# Antibody Fv variants against a bacterial stress-response A/B barrel protein

The site on this bacterial stress-response A/B barrel domain-containing protein poses a mixed chemical problem. Leucines, valines and prolines lie among aspartates and lysines on a largely helical surface, so a binder has to cover nonpolar patches while accommodating both kinds of charge.

Target sequence: MDKPLLRHVVLLKFKDESSPEDIQKVEEAFIALKDKISLIKDFEWGTNNSPEGLNKGLTHCFFVTFESEKDRDDYLPHPAHKEFVDLLLPHLDDVTVVDYWAK

Starting Fv: VH: EVQLVQSGAEVKKPGESLKISCKGSGYSFKFFFIGWVRQMPGKGLEWMGIINMLNLGTRYSPSFQGQVTISADKSITTAYLQWSSLKASDTAMYYCARARVFGSAIWVKLWGQGTLVTVSS VL: DIVMTQTPLSSPVTLGQPASISCRSSQSLEKSNDVSFLSWLQQRPGQPPRLLIYEASNRASGVPDRFSGSGAGTDFTLKISRVEAEDVGVYYCMQNLQYPLTFGGGTKVEIK

Backbone model:
């Protein structure tokens, strides 16, 4: 079969005081990374609608796919990603990151 | 504004313990790392180690592994550098620095004012 | 560890004249996007280090334009186009590509 894909899953909780407009700017900036950083193989995202009370307040999931650990490791310090993180941090309440090789 | 304020100068004798502090401010402090840098008298800069202010995980430069302890109290946004038994060769200026970590890459922009540690008989 | 070699050790300069400081790394400081993970720090007498240049050529906020950085890969240069009295101090290059962070040995700039 095809080579395995490295998944980089980012779950975010925004501060209560952040406006819907602020959150939308962060969403748009994260989405825009795919066009700015060629290392991203695939990208999808959504808001958390899990019904079981196990979401821990994390409202957003951004699901980034890389072809290798090197591509992820080059993505993380990329200037566009660093700029995105600067936009995110004032609005960020909590974050969980899961990286794994797709089985 | 964001600042790093370090504890005051220390004069100690060999064999004594010491814990110096670096207190940060700013609304995003928990998502940053605090690094420690040694500058021996008349010498350059040496990276000692780093602590993640969110999960308190630490990473030491090889030459400092086992020589010092880096810790933090996130309830007061403060990182610490600690010796269990000081040596005269520990005489130096110690800086803390706020770092951002992206994979293996580390950005340092903000520095504390420094803490002079003098260890002599 | 990435070894950083800095020259000269001392650079006495007449006021208003240029200064140039070299830094060489033991391995490339680039990732796949051609960004060099090299910073320049200034340490004035009795003060903590201050970031001057990041990613080899970008001036940090508040840094005068007489400071410029250039280079890529393993060879980097910091230039001061016209040295002023306030520029006295020690300048360090620092790689921030990988842990542990490592520094050049420093270059003392002084007025002669």
């Amino acid at each position: 079969m095809d080579k395995p894909l490295l998944r980089h899953v980012v779950l975010l909780k925004f501060k209560d005081e952040s406006s819907p407009e602020d959150i939308q700017k962060v969403e748009e900036a994260f989405i825009a990374l795919k066009d700015k950083i060629s290392l991203i193989k695939d990208f999808e995202w959504g808001t958390n609608n899990s019904p079981e009370g196990l979401n821990k307040g994390l409202t957003h999931c951004f699901f980034v796919t890389f072809e290798s650990e090197k591509d992820r490791d080059d993505y993380l310090p990329h200037p566009a990603h660093k700029e995105f993180v600067d936009l995110l941090l004032p609005h960020l309440d909590d974050v969980t990151v899961v990286d794994y090789w797709a089985k | 504004e964001v600042q790093l304020v370090q504890s005051g100068a220390e004069v100690k004798k060999p064999g004594e313990s010491l814990k110096i502090s670096c207190k940060g401010s700013g609304y995003s402090f928990k998502f940053f790392f605090i690094g420690w840098v040694r500058q021996m008298p008349g010498k350059g800069l040496e990276w000692m180690g780093i602590i993640n202010m969110l999960n308190l995980g630490t990473r030491y430069s090889p030459s400092f592994q086992g020589q010092v302890t880096i810790s933090a109290d996130k309830s007061i946004t403060t990182a610490y550098l600690q010796w269990s038994s000081l040596k005269a060769s520990d005489t130096a200026m110690y800086y803390c620095a706020r770092a951002r970590v992206f994979g293996s890459a580390i950005w340092v922009k903000l520095w504390g004012q420094g803490t002079l540690v003098t260890v002599s008989s | 560890d990435i070894v950083m070699t800095q020259t000269p050790l001392s650079s006495p300069v007449t006021l208003g004249q240029p200064a140039s400081i070299s830094c060489r790394s033991s391995q490339s400081l680039e990732k796949s996007n051609d960004v060099s993970f090299l910073s320049w720090l200034q340490q004035r007498p009795g003060q903590p280090p201050r970031l001057l240049i990041y990613e080899a050529s970008n001036r940090a906020s508040g840094v005068p334009d007489r400071f410029s950085g250039s280079g890529a890969g393993t060879d980097f240069t910091l230039k001061i186009s016209r040295v002023e009295a306030e520029d006295v101090g020690v300048y360090y290059c620092m790689q921030n590509l990988q842990y542990p962070l490592t520094f050049g040995g420093g270059t003392k700039v002084e007025i002669k």

All structures and binding effects described here come from computational prediction, not from experiment. Binder residues carry H: (heavy chain) or L: (light chain), and target residues have no prefix. Numbering is sequential along each chain and follows no antibody scheme. Each round edits the parent sequence, meaning the best design so far.

Round 1. Grafting H:R100D onto the parent sequence greatly loosens its predicted grip on the target. In CDR-H3, H:R100 forms a salt bridge with D86, whereas the variant cannot be placed reliably. Repulsion between the new carboxylate and D86 is a likely cause.

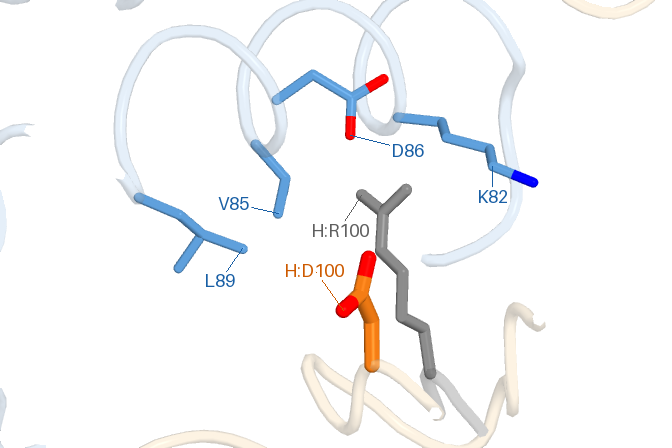
H:R100D beside K82, V85, D86 and L89, with the old side chain gray, the new one orange and target residues blue. Here and below, any dashes link polar atoms that lie close in one sampled model; the text goes by what most predictions agree on, which may be fewer bonds.

Round 2. H:S28L+H:F102L+H:G103T, applied to the parent sequence, yields a much looser predicted binder. Beforehand, H:F102 lies against L76, P77, H81, K82 and V85, H:G103 grazes L76, and H:S28 has no lasting contact. No dependable pose remains, perhaps because the ring is lost or threonine crowds the loop.

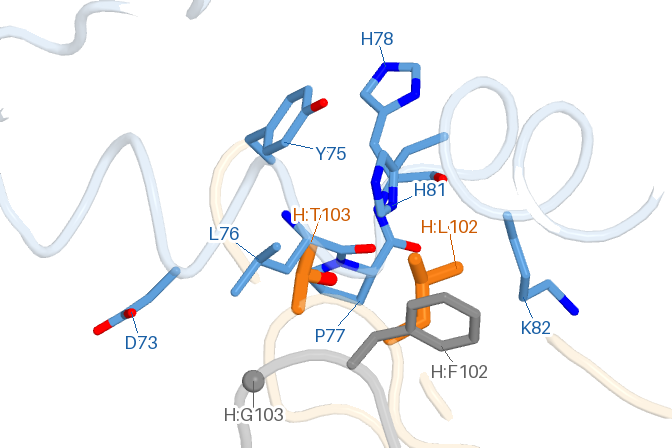
H:F102L+H:G103T overlaid on the parent pose, near L76, P77, H81 and K82.

Round 3. The edits are H:S28V+H:F31W+L:N33Q. This binder is predicted to bind about as strongly as the parent sequence, which stays. In CDR-H1, tryptophan covers L89, L92 and V95 just as phenylalanine does, and H:V28 finds no steady partner. L:Q33 keeps the contact with H78 and adds a hydrogen bond to S38, without evident net benefit.

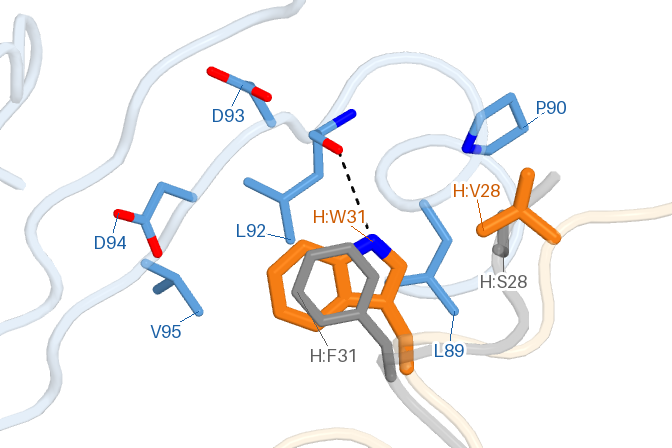
H:F31W+H:S28V with L89, P90, L92 and V95.

Round 4. With H:R100Q+H:W107D+L:S32V, the modelled binder appears to bind far less tightly. The replaced residues supply the D86 salt bridge, packing against K82 and a hydrogen bond to D74, respectively. The variant has no trustworthy pose, and the loss cannot be assigned to any one edit.

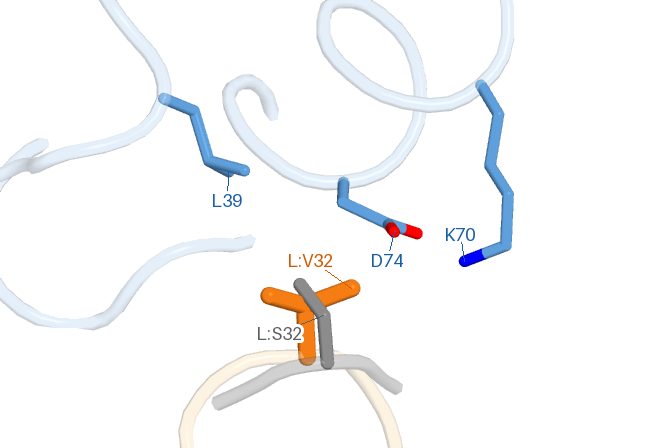
L:S32V beside L39, K70 and D74.

Round 5. The H:S28G+H:A105Y+L:E55Q variant is expected to bind far less tightly than the parent sequence. H:A105 originally rests on P77, and L:E55 in CDR-L2 pairs with K82. Tyrosine may be too bulky, and glutamine removes a complementary charge, but without a reliable pose both explanations are tentative.

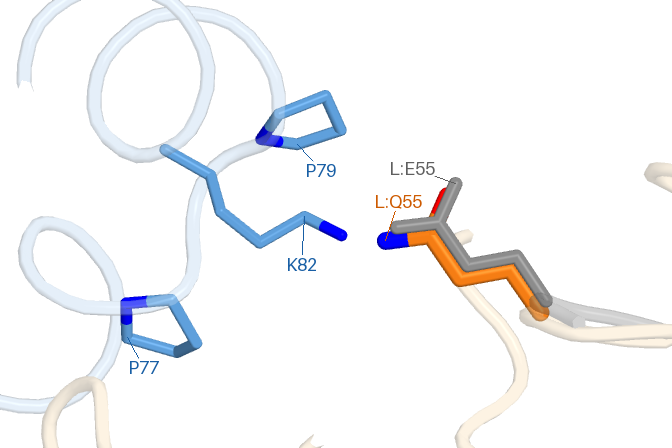
L:E55Q overlaid on the parent pose, near P77, P79 and K82.

Round 6. Introducing H:F31G loosens the predicted grip on the target. Glycine removes the ring that covers L89, L92 and V95, and the binder's placement becomes uncertain. This single edit suggests that the nonpolar patch needs a substantial side chain over it.

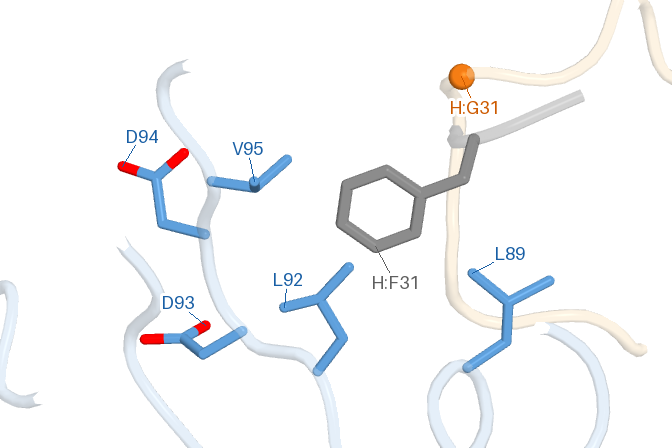
H:F31G facing L89, L92 and V95.

Round 7. H:G103Y+L:N33S yields a much looser binder in the prediction, with no well-defined pose. A large ring replaces the glycine next to L76, while the CDR-L1 side chain touching H78 gets shorter. Crowding in CDR-H3 is plausible, although either edit could contribute.

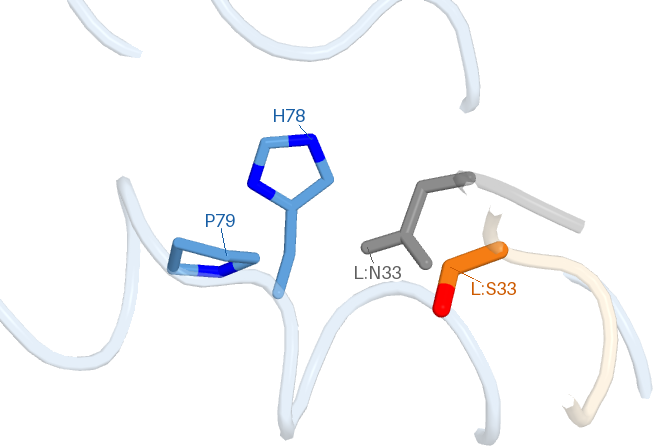
L:N33S overlaid on the parent pose, near H78 and P79.

Round 8. The edits are H:F31W+H:A105V. This binder is predicted to bind more strongly and becomes the parent sequence. H:W31 retains L89, L92 and V95 and also reaches the strand residues D93 and D94. H:V105 stays on P77, offering the proline ring more nonpolar surface. Tryptophan brings no net gain in the combination of round 3, which hints at a role for valine, but neither edit is isolated.

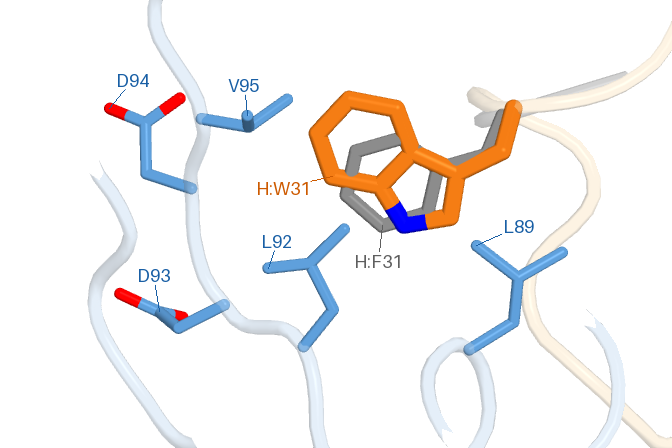
H:F31W with L89, L92, D93, D94 and V95.

Round 9. With H:G103L, the modelled binder appears to bind far less tightly. Glycine only brushes L76, yet leucine leaves no convincing pose. The position probably lacks room for a large side chain, or needs a backbone shape that glycine adopts more easily.

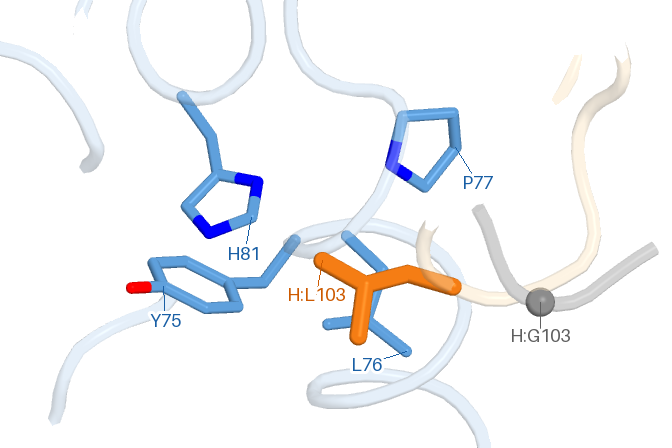
H:G103L overlaid on the parent pose, near Y75, L76, P77 and H81.

Round 10. Taken alone, L:N33Y is expected to tighten binding, and it joins the parent sequence. Asparagine touches H78 and hydrogen-bonds to the D74 backbone. Tyrosine lies against L39, D74 and H78 and hydrogen-bonds to the backbones of both D74 and H78. Its ring and hydroxyl seem to suit a spot that offers packing surface beside exposed backbone.

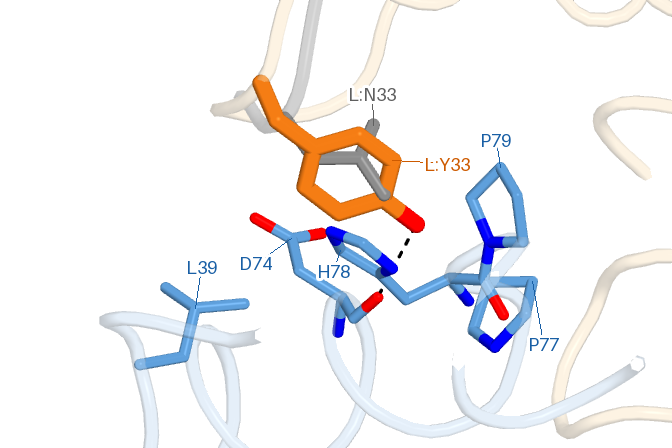
L:N33Y among L39, D74, H78 and P79.

Round 11. Grafting H:R100S+H:G103I onto the parent sequence sharply loosens its predicted grip. Serine gives up the D86 salt bridge, along with arginine's like-charge approach to K82, and merely skims V85 and L89. H:I103 settles against P77 and K82, while H:F102 leaves L76, P77 and K82 for L89, L92 and V95. Isoleucine may be displacing the neighbouring ring from its seat.

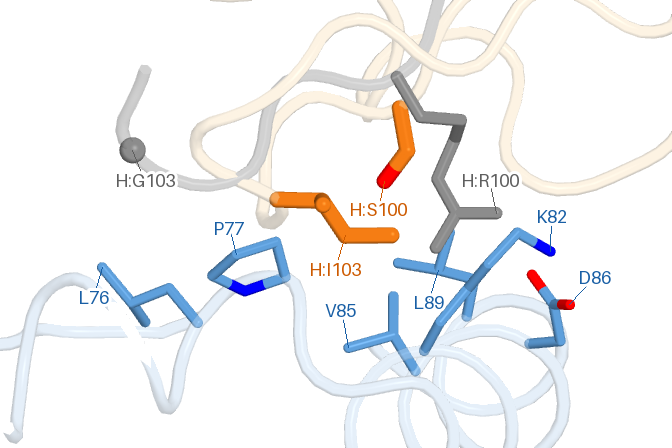
H:R100S+H:G103I with P77, K82, V85, D86 and L89.

Round 12. L:K31N, applied to the parent sequence, yields a far looser predicted binder. Lysine lies along D74 and P77 and forms a salt bridge with D74, whereas asparagine holds no steady contact. The binder shifts, separating H:W31 from D93 and breaking a backbone hydrogen bond between L:S32 and D74. The long, positive side chain apparently helps set the orientation of the whole Fv.

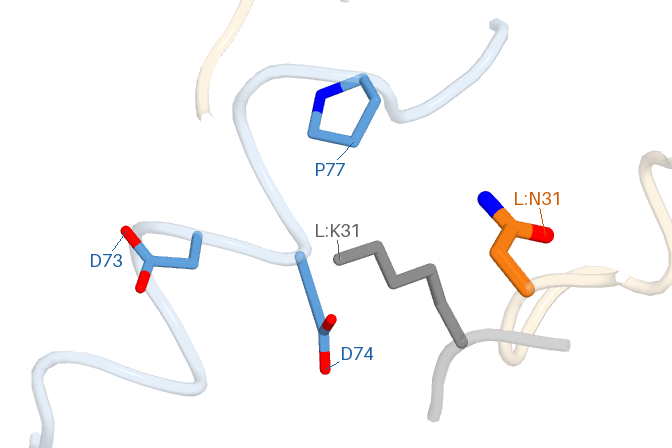
L:K31N beside D73, D74 and P77.

Round 13. The edits are H:W31F+L:Y33N+L:Q98E. This binder is computed to bind more weakly than the parent sequence. H:F31 keeps only L89 and L92, L:N33 keeps only its packing with H78, and L:S32 loses its hydrogen bond to D74. Neither L:Q98 nor L:E98, in CDR-L3, steadily engages the target. Given round 10, losing the tyrosine is a likely contributor.

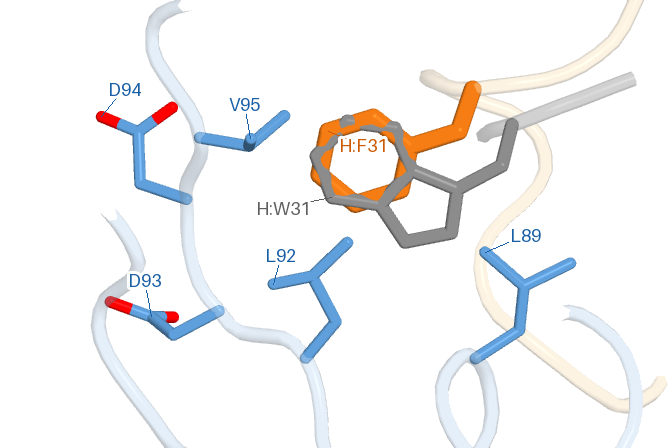
H:W31F facing L89, L92, D93, D94 and V95.

Round 14. With H:W31F+H:R100Q+H:W107D, the modelled binder appears to bind more tightly, and all three edits enter the parent sequence. H:D107 preserves the packing against K82 and adds a salt bridge to it. H:Q100 sacrifices the D86 bridge and only grazes V85, D86 and L89, but removes a positive charge near K82. H:F31 keeps tryptophan's contacts except D94. Elsewhere, L:Y33 gains P79 and L:S32 loses its D74 hydrogen bond. Better charge matching around K82 plausibly explains the gain. The same two CDR-H3 edits occur in round 4, so that loss may reflect L:S32V or the different parent sequence.

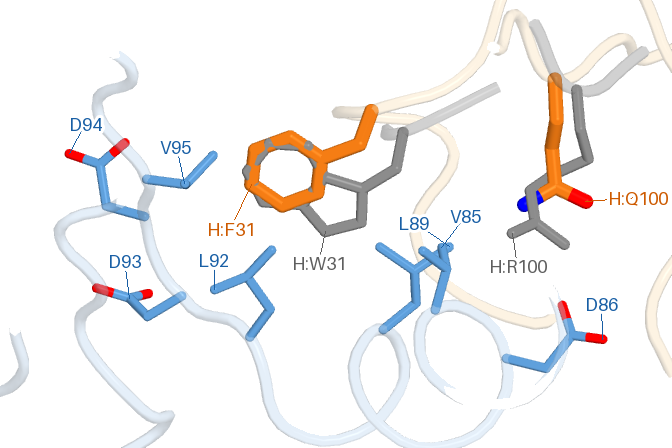
H:W31F+H:R100Q with V85, D86, L89, L92 and V95.

Round 15. The H:F31M+L:S32Q+L:Y33A variant is expected to bind far less tightly than the parent sequence, and has no reliable pose. It removes the rings over L89 and beside H78, and enlarges a serine that lightly touches L39 and D74. Lost aromatic packing is a reasonable explanation, though the edits cannot be separated.

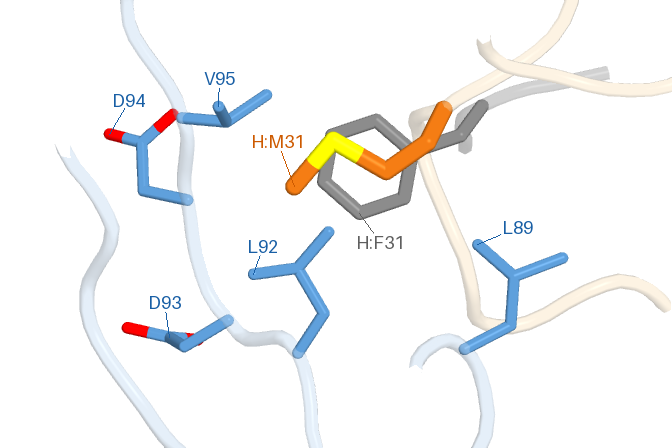
H:F31M beside L89, L92, D93 and V95.

Round 16. Introducing H:F31G+H:F102V+L:Y33H greatly weakens the predicted grip, leaving the binding geometry unresolved. All three side chains shrink, which probably reduces coverage around L92, between L76 and V85, and beside H78. The result agrees with round 6 without showing each edit's share.

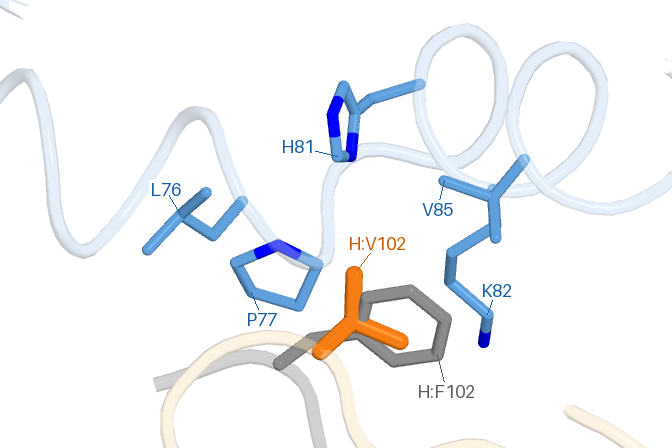
H:F102V among L76, P77, H81, K82 and V85.

Round 17. L:S32D+L:E55T, applied to the parent sequence, yields a looser predicted binder. Where serine makes only glancing contact, L:D32 forms a salt bridge with K70 but also sits near the negative D74. L:T55 loses glutamate's salt bridge with K82. The new ion pair apparently does not repay these costs.

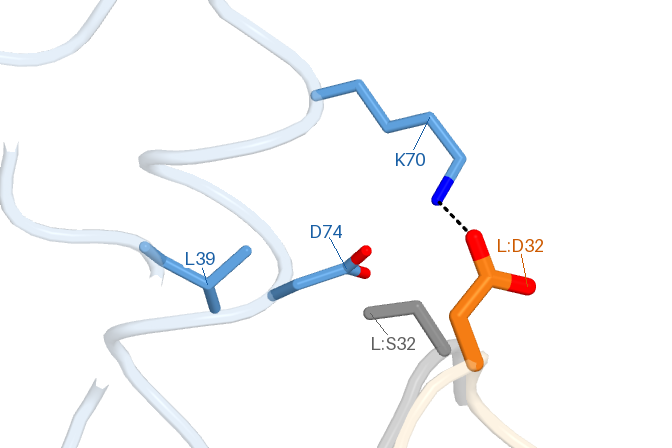
L:S32D with L39, K70 and D74.

The best design overall is that of round 14. It differs from the start by H:R100Q+H:A105V+H:W107D+L:N33Y and is predicted to bind far more strongly, with a confidently modelled interface.

Final Fv: VH: EVQLVQSGAEVKKPGESLKISCKGSGYSFKFFFIGWVRQMPGKGLEWMGIINMLNLGTRYSPSFQGQVTISADKSITTAYLQWSSLKASDTAMYYCARAQVFGSVIDVKLWGQGTLVTVSS VL: DIVMTQTPLSSPVTLGQPASISCRSSQSLEKSYDVSFLSWLQQRPGQPPRLLIYEASNRASGVPDRFSGSGAGTDFTLKISRVEAEDVGVYYCMQNLQYPLTFGGGTKVEIK

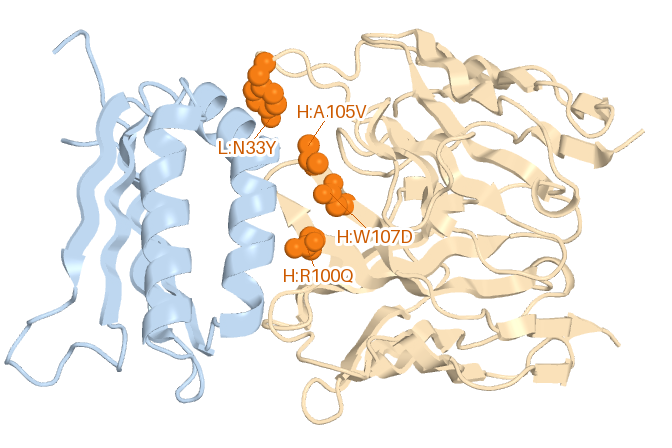
The whole final complex, with the target pale blue, the binder pale orange and side chains that differ from the start as orange spheres.

Against this target, the predictions favor three aromatic contacts: phenylalanine or tryptophan at H:31 over L89, L92 and V95; H:F102 against L76, P77, K82 and V85; and L:Y33, which combines packing with hydrogen bonds to the D74 and H78 backbones. H:V105, L:F37 and L:V35 add nonpolar cover over P77 and P79. Support for H:F102 and H:V105 comes only from contacts and combined edits, and L:F37 and L:V35 are never varied.

For charge, the predictions favor lysine at L:31 opposite D74, and acidic side chains at H:107 and L:55 around K82, together with neutral glutamine at H:100. They disfavor bulk in place of H:G103, glycine at H:31, asparagine at L:31 and aspartate at H:100 beside D86. An acid at L:32, close to D74, is also suspect, although it is never tested alone.